Design review of a nanobody against a Streptomyces HEAT repeat-containing protein

The starting design is a 112-residue nanobody modelled against a largely helical surface of a Streptomyces HEAT repeat-containing protein. All structures here are predicted, and each binding outcome is computed from them rather than measured.

Target sequence: MHEEPPPSPTALEPAEHTRFTEHLHALATVHPAEEAALIHRILTDDPDRTMARSAVLRHLDRRGEELRGASESTRNEWRVTMTKALTTADDPYLTDRLADWTFLHTLPEDPSPLSTASTWLQRRLAETPGTPTPLLTHLSEHGRTRRIRTTAARALELEAQRKRPGSSIRPVTSTS

Starting nanobody: EVQLVESGGGLVQAGGSLRLSCVASGIFSGFLFMAWYRQPPGNERDWVATIMGSRLTYADSVKGRFTVSRDNAKNTLYLQMNSLEPEDTATYYCWDPQNQIWGQGTLVTVSS

The predicted pose of the binder on its target:
């Protein structure tokens, strides 16, 4: 009565992957007042520090994206809360990502700090609508990877087209 | 509202050292992303150094002589300036990009 072998062993996923998924779910539903405490528990209680860090990193990136449209007061409260949680957990990698999000939320025009900016930050800047021209210029010339340089150059071209007299971007609500 | 106050400037002879402080008040995110600038007399502001999380970046003219550090318990950012030269004479400012706020500045005069 034996059929062919089961098609997939996906039910055998490693425990650290299961905990990672559980962390993502818990972080996605956490109340803001409890966010810092949950992050601290994930980072201290999970025996797989790499997977735990990855879950918190995904959460920081999700929250960083959501907060792009928030008030500066709301972003500042989040940064204060996250700084406490991440410093207490003594995780400089996550603290550096929070600093990168601070740069992305601020978009300062001075490109001088970009000389040591992470590849992740450089890529996100090149991809972000509204990144200031001086930053895009720096990335197009000095970006860490060819993809970053090419993406920044394309963003500069699009920006130049929008600024020329008589140039127009097609309306978002086109008729047809 | 965040405010920044620099202090520690003064008159120093070439080769000397000073430590500048930038104290933040208000709701503050612990100096995740901060910078030092300076404005020499009669000139535009020049970038000096930036701290972004654990990463420090310095202008070539100060690299190896200046060091940025912070003490989050005191809400203070420091600029340690060693081997000072007359061309380091300037008003020094801390800059908070996230709140777009400058300090009032502290004057450093380096005599030859």
């Amino acid at each position: 009565m034996h059929e062919e072998p089961p098609p997939s062993p996906t039910a055998l996923e490693p425990a650290e992957h299961t905990r990672f998924t559980e962390h993502l779910h818990a972080l996605a539903t956490v109340h803001p007042a409890e966010e810092a405490a949950l992050i601290h528990r994930i980072l201290t209680d999970d025996p797989d520090r790499t997977m735990a860090r990855s879950a918190v990193l995904r959460h920081l990136d999700r929250r960083g994206e959501e907060l792009r449209g928030a008030s500066e007061s709301t972003r500042n409260e989040w940064r204060v809360t996250m700084t406490k949680a991440l410093t207490t957990a003594d995780d400089p990698y996550l603290t550096d990502r929070l600093a990168d999000w601070t740069f992305l939320h601020t978009l300062p025009e001075d490109p001088s700090p970009l000389s040591t900016a992470s590849t992740w930050l450089q890529r996100r800047l090149a991809e972000t609508p509204g990144t200031p021209t001086p930053l895009l210029t720096h990335l197009s010339e000095h970006g860490r990877t060819r993809r970053i340089r090419t993406t920044a150059a394309r963003a500069l071209e699009l920006e130049a087209q929008r600024k020329r007299p008589g140039s127009s971007i097609r309306p978002v609500t086109s008729t047809s | 509202e965040v405010q920044l106050v620099e202090s520690g400037g003064g008159l120093v002879q070439a080769g000397g050292s000073l430590r500048l402080s930038c104290v933040a008040s208000g709701i503050f995110s612990g100096f995740l992303f901060m910078a030092w600038y300076r404005q020499p007399p009669g000139n535009e502001r020049d970038w000096v150094a930036t701290i972004m999380g654990s990463r420090l970046t310095y202008a070539d003219s100060v690299k190896g002589r200046f060091t940025v550090s912070r003490d989050n318990a005191k809400n203070t950012l420091y600029l340690q300036m060693n081997s000072l030269e007359p061309e380091d004479t300037a008003t020094y400012y801390c800059w908070d990009p996230q709140n777009q706020i400058w300090g009032q500045g502290t004057l450093v005069t380096v005599s030859s």

Numbering runs sequentially along each chain and follows no antibody scheme. In CDR1, the backbones of Ile27 and Ser29 hydrogen-bond to target Asn76 and Thr83, while Leu32 and Phe33 cover a mostly nonpolar patch. In CDR2, Met52 rests on target Ala99 and Phe103, Ser54 and Arg55 engage the target's acidic Asp96 and Asp100, and Thr57 bonds to target Thr116. Gln98 in CDR3 meets target Arg79, and framework residues Tyr37 and Trp47 reach target Asp110 and Ser112. Each candidate is compared with the parent sequence, the best design so far.

1. Proline in place of Leu32 gives a much poorer predicted binder. Leucine lies against target Leu98 and Ala99, whereas proline meets Ala99 and Thr102 but loses Leu98. The shorter reach probably costs hydrophobic packing, and the ring may also strain CDR1. The starting design remains the parent sequence.

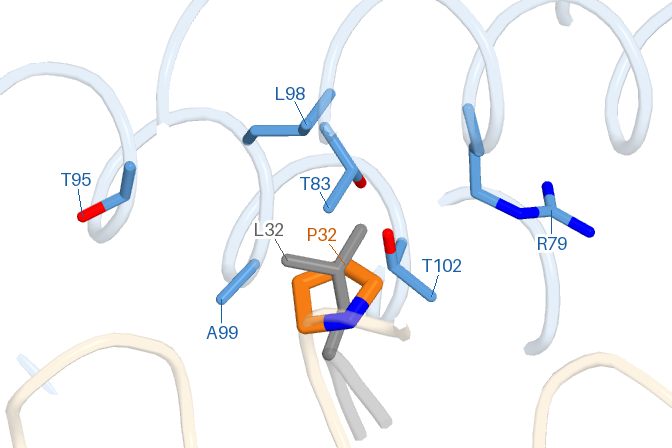
Proline in place of Leu32, with the old side chain gray, the new one orange, and target residues including Leu98, Ala99 and Thr102 blue. Throughout, dashed lines are the polar contacts of just the one model drawn; the description keeps to bonds found in a majority of the models.

2. With glycine in place of Leu32 and isoleucine in place of Gln98, predicted binding is much weaker. Glycine loses target Leu98 and only grazes Ala99. Isoleucine keeps target Thr102 but gives up glutamine's hydrogen bond and packing with Arg79. Either loss could explain the result, and neither mutation is kept.

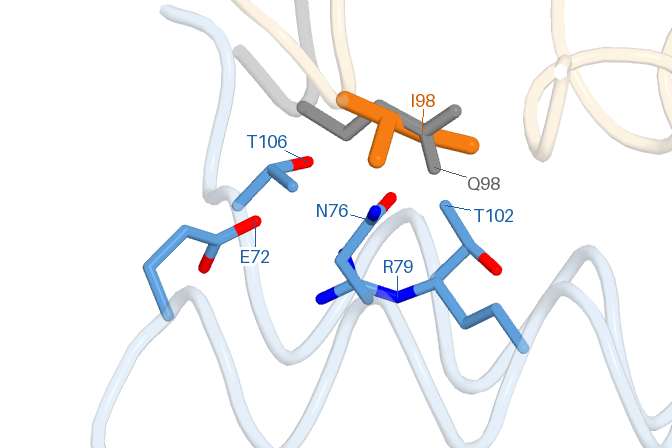
Isoleucine in place of Gln98, near target Arg79 and Thr102.

3. Proline in place of Ser29, together with glycine in place of Gln100, yields a better predicted binder. Like serine, proline sits against target Arg79 and Val80 and bonds through its backbone to Thr83. Binder position 100 has no lasting target contact either way, so the contacts do not explain the gain. Proline may stiffen CDR1 in a useful shape, but the credit cannot be divided. Both mutations enter the parent sequence.

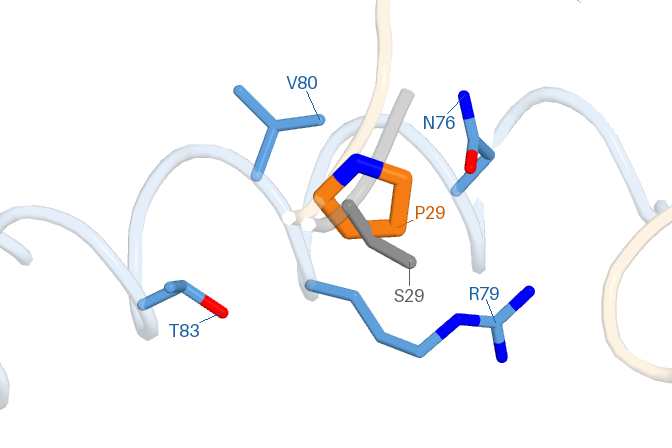
Proline in place of Ser29, beside target Arg79, Val80 and Thr83.

4. Arginine in place of Leu56 and glutamine in place of Asn99 reduce predicted binding. Neither residue at binder position 56 holds a contact with the target. The longer Gln99 hydrogen-bonds to target Asn76, which asparagine only brushes, but binder Ile27 loses its backbone bond to that residue, and binder Arg55 loses its bond to the backbone of target Asp96. These losses may outweigh the gain, and the pair is dropped.

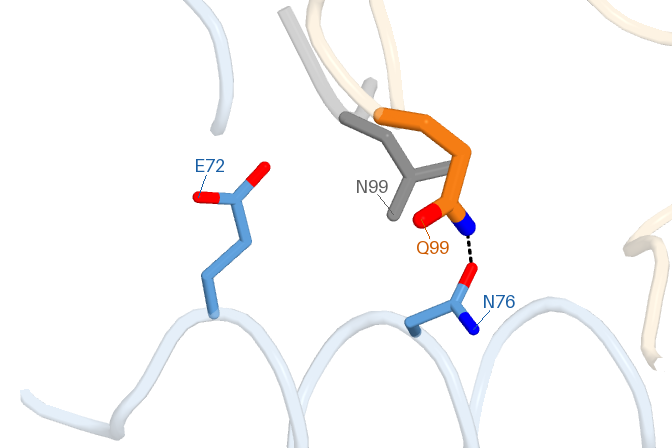
Glutamine in place of Asn99, with target Glu72 and Asn76.

5. Valine in place of Pro29 with aspartate in place of Asn99 is predicted to be severely damaging. In the parent sequence, Pro29 lies on the target helix bearing Arg79 and Val80, and Asn99 lightly touches target Glu72 and Asn76. The candidate cannot be placed reliably, so its contacts are unknown. A looser CDR1 or repulsion between aspartate and Glu72 could contribute. The parent sequence stands.

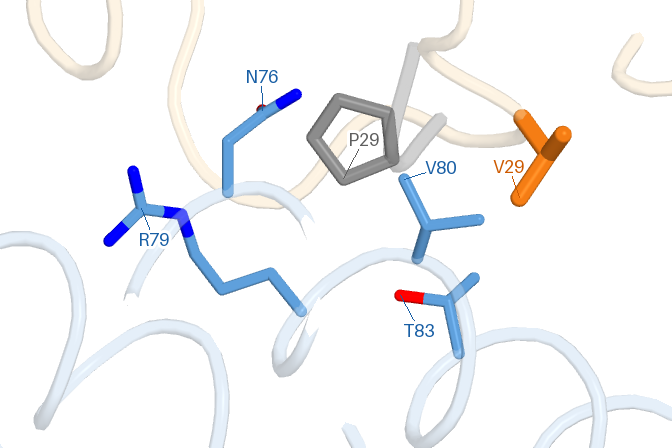
Valine in place of Pro29, overlaid on the parent's pose near target Arg79, Val80 and Thr83.

6. Aspartate in place of Pro29 and alanine in place of Met52 make a far poorer predicted binder. No dependable binding arrangement emerges. Judging from the parent, aspartate would bring a charge beside target Val80, and alanine would remove most of the side chain covering target Ala99 and Phe103. Both are discarded.

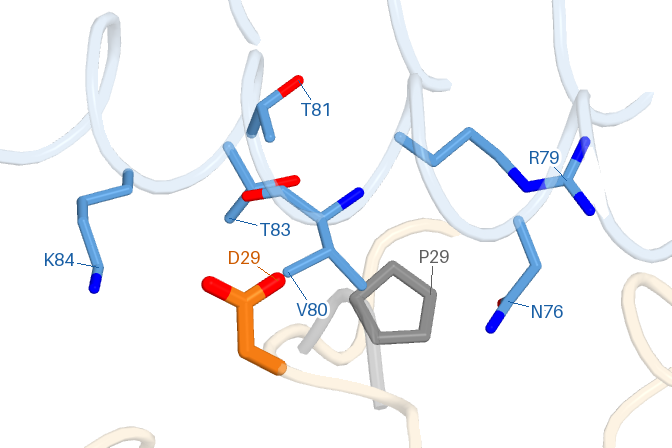
Aspartate in place of Pro29, superimposed on the parent's pose beside target Arg79, Val80 and Thr83.

7. With aspartate in place of Gly53 and asparagine in place of Ser54, predicted binding is greatly reduced. In the parent, Gly53 skims target Thr95, Asp96 and Ala99, and Ser54 bonds to Asp96 through both backbone and side chain. The candidate's placement is uncertain, but an added carboxylate could repel Asp96, and asparagine may not reproduce serine's bonding geometry. Neither is retained.

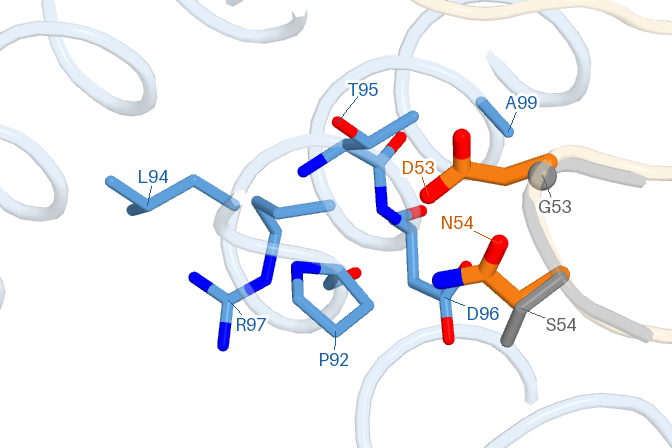
Aspartate in place of Gly53 and asparagine in place of Ser54, laid onto the parent's pose near target Thr95, Asp96 and Ala99.

8. Serine in place of Thr50 and phenylalanine in place of Gly53 leave predicted binding far weaker. The modelled complex is too uncertain to read. Serine lacks a methyl group that may help Thr50 rest on target Pro113, and phenylalanine could crowd the helix around target Asp96. Together with candidate 7, this suggests little room at binder position 53, though neither isolates it. The parent sequence is unchanged.

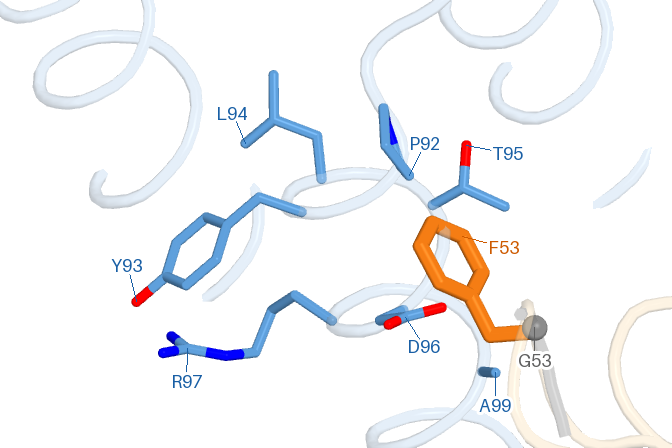
Phenylalanine in place of Gly53, overlaid on the parent's pose by target Thr95, Asp96 and Ala99.

9. Lysine in place of Phe33 plus arginine in place of Gln98 is predicted to be highly damaging. With no trustworthy pose, the explanation rests on the parent's contacts. Lysine would replace an aromatic ring lying against target Thr102, Phe103 and Pro108, while arginine would bring positive charge next to target Arg79. The pair is set aside.

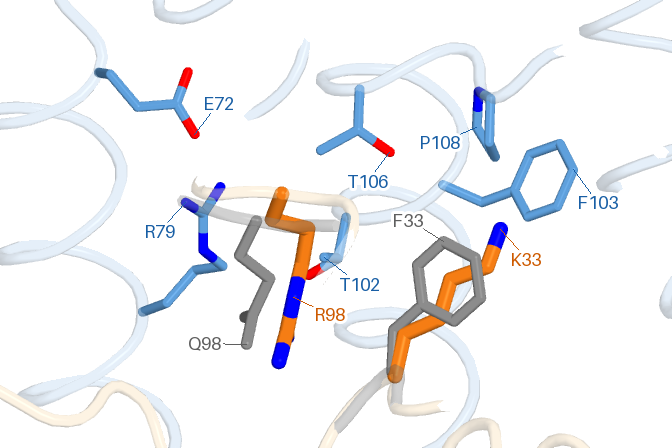
Arginine in place of Gln98 and lysine in place of Phe33, laid onto the parent's pose with target Arg79, Thr102, Phe103 and Pro108.

10. Alanine in place of Phe28 and tryptophan in place of Phe33 produce a poorer predicted binder. Binder position 28 only grazes target Val80, before and after. Tryptophan keeps phenylalanine's partners and adds target Thr106, but binder Ile27 loses its bond to target Asn76, and binder Pro29 loses its packing on target Arg79 and Val80. CDR1 appears to shift, and neither mutation carries forward.

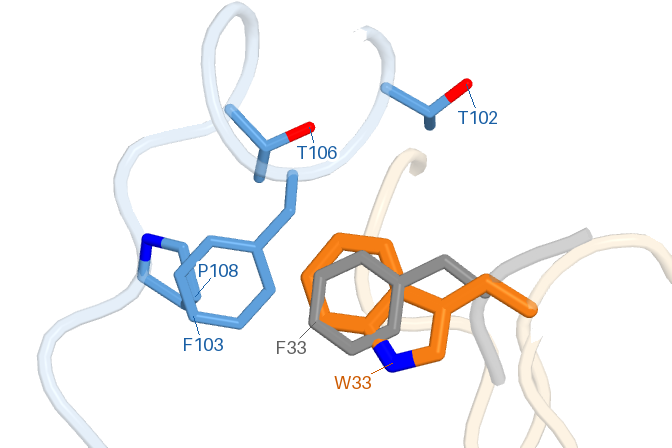
Tryptophan in place of Phe33, among target Thr102, Phe103, Thr106 and Pro108.

11. With tryptophan in place of Phe33 alone, predicted binding is much weaker. The larger ring gains target Thr106 and Pro113 but leaves Thr102. Binder Arg55 trades its bond to the backbone of target Asp96 for a salt bridge, while binder Ile27 and Trp95 lose their contacts with target Asn76 and Pro108, respectively. The Ile27 bond disappears in both tryptophan candidates, suggesting that the extra bulk unsettles the wider interface. Phe33 stays.

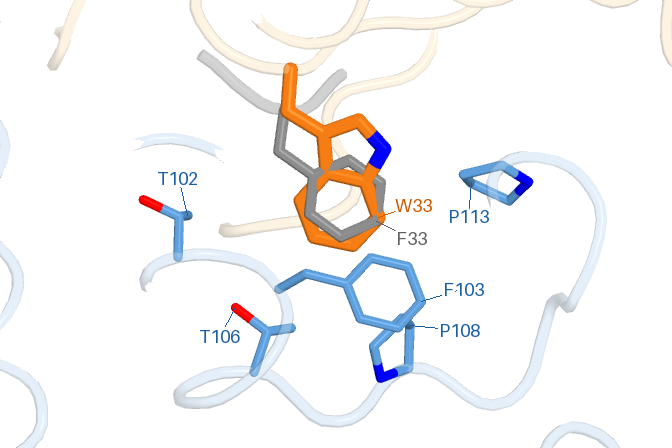
Tryptophan in place of Phe33, with target Phe103, Thr106, Pro108 and Pro113.

12. Proline in place of Phe33 is predicted to be very damaging. The candidate finds no convincing position on the target. Proline probably cannot span target Thr102, Phe103 and Pro108 as phenylalanine does, and may distort the backbone. It is not adopted.

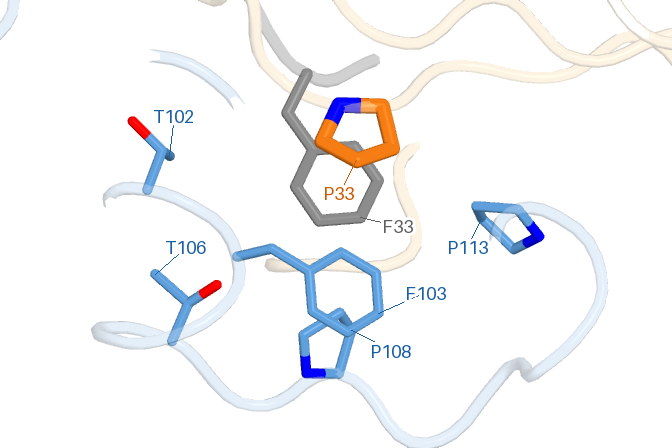
Proline in place of Phe33, superimposed on the parent's pose near target Thr102, Phe103 and Pro108.

13. Valine in place of Ile27 and lysine in place of Pro97 give a much poorer predicted binder. The parent's Ile27 bonds to target Asn76 through its backbone, and its Pro97 just brushes target Thr106. These contacts explain little, and the new ones cannot be assigned reliably. Losing proline might relax the shape of CDR3. Both mutations are left behind.

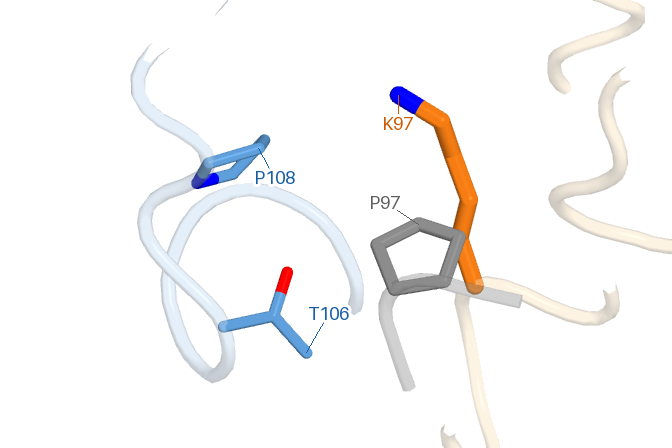
Lysine in place of Pro97, overlaid on the parent's pose beside target Thr106 and Pro108.

14. With methionine in place of Ile27 and isoleucine in place of Leu56, predicted binding is improved. Met27 preserves the backbone bond to target Asn76, and Ile56, like leucine, makes no persistent contact. Elsewhere, binder Leu32 gains target Thr102, binder Phe33 gains target Thr106, and binder Asn99 bonds to target Asn76, although binder Gln98 stops packing against target Arg79. The benefit seems indirect and cannot be assigned to either mutation. Both join the parent sequence.

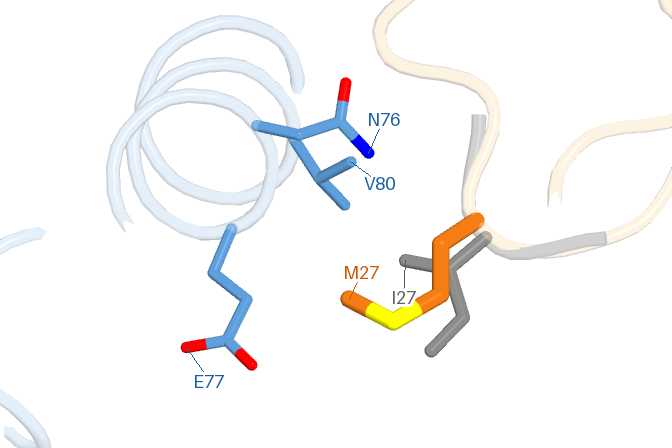
Methionine in place of Ile27, near target Asn76, Glu77 and Val80.

15. Serine in place of Thr57 is predicted to be advantageous. Threonine bonds only to target Thr116, whereas serine bonds to and nestles against both Ser115 and Thr116. Binder Thr50 and Met52 also reach target Thr116, and binder Phe33 reaches target Pro113. Removing the methyl group while keeping the hydroxyl probably lets CDR2 settle closer. The mutation is kept.

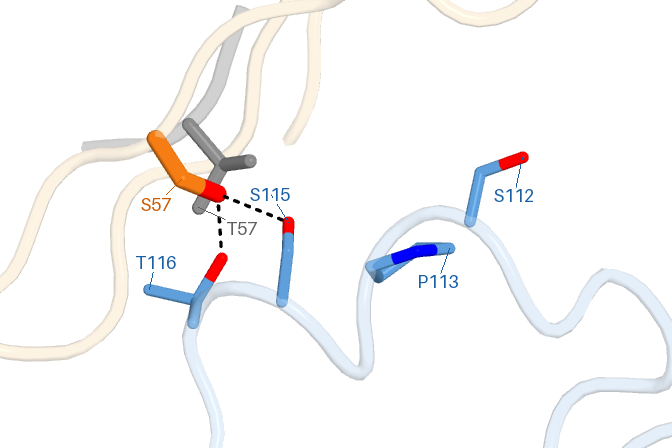
Serine in place of Thr57, beside target Ser115 and Thr116.

Candidate 15 is the best design overall and a far better predicted binder than the start. It carries the mutations to Met27, Pro29, Ile56, Ser57 and Gly100.

Final nanobody: EVQLVESGGGLVQAGGSLRLSCVASGMFPGFLFMAWYRQPPGNERDWVATIMGSRISYADSVKGRFTVSRDNAKNTLYLQMNSLEPEDTATYYCWDPQNGIWGQGTLVTVSS

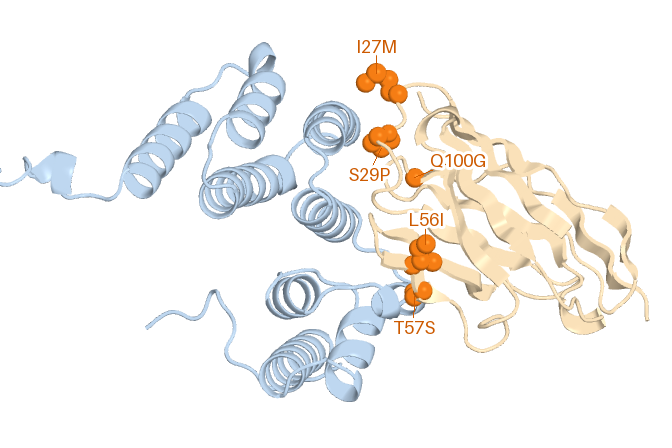
The whole final complex, with the target pale blue, the binder pale orange, and side chains that differ from the start as orange spheres.

The predictions favor a closely fitted hydrophobic center, with binder Leu32, Phe33 and Met52 covering target Leu98, Ala99, Thr102, Phe103 and Pro108. On one flank, binder Met27 and Pro29 offer backbone bonds to target Asn76 and Thr83, supported by the neutral Gln98 and Asn99 of CDR3. On the other, small hydroxyl side chains at binder positions 54 and 57 suit target Asp96 and the Ser115–Thr116 pair, while the binder's positive Arg55 complements target Asp96 and Asp100. The aromatic framework residues Tyr37 and Trp47 extend the interface, although they, like Arg55, are never varied.

Single mutations argue against proline at binder positions 32 and 33, and against tryptophan at 33. Paired mutations suggest, less firmly, keeping Pro29, Gly53 and Pro97 and avoiding like charges beside target Glu72, Arg79 and Asp96. Overall, the predictions favor a closer fit that preserves the CDR1 backbone bonds over added contacts that come at their expense.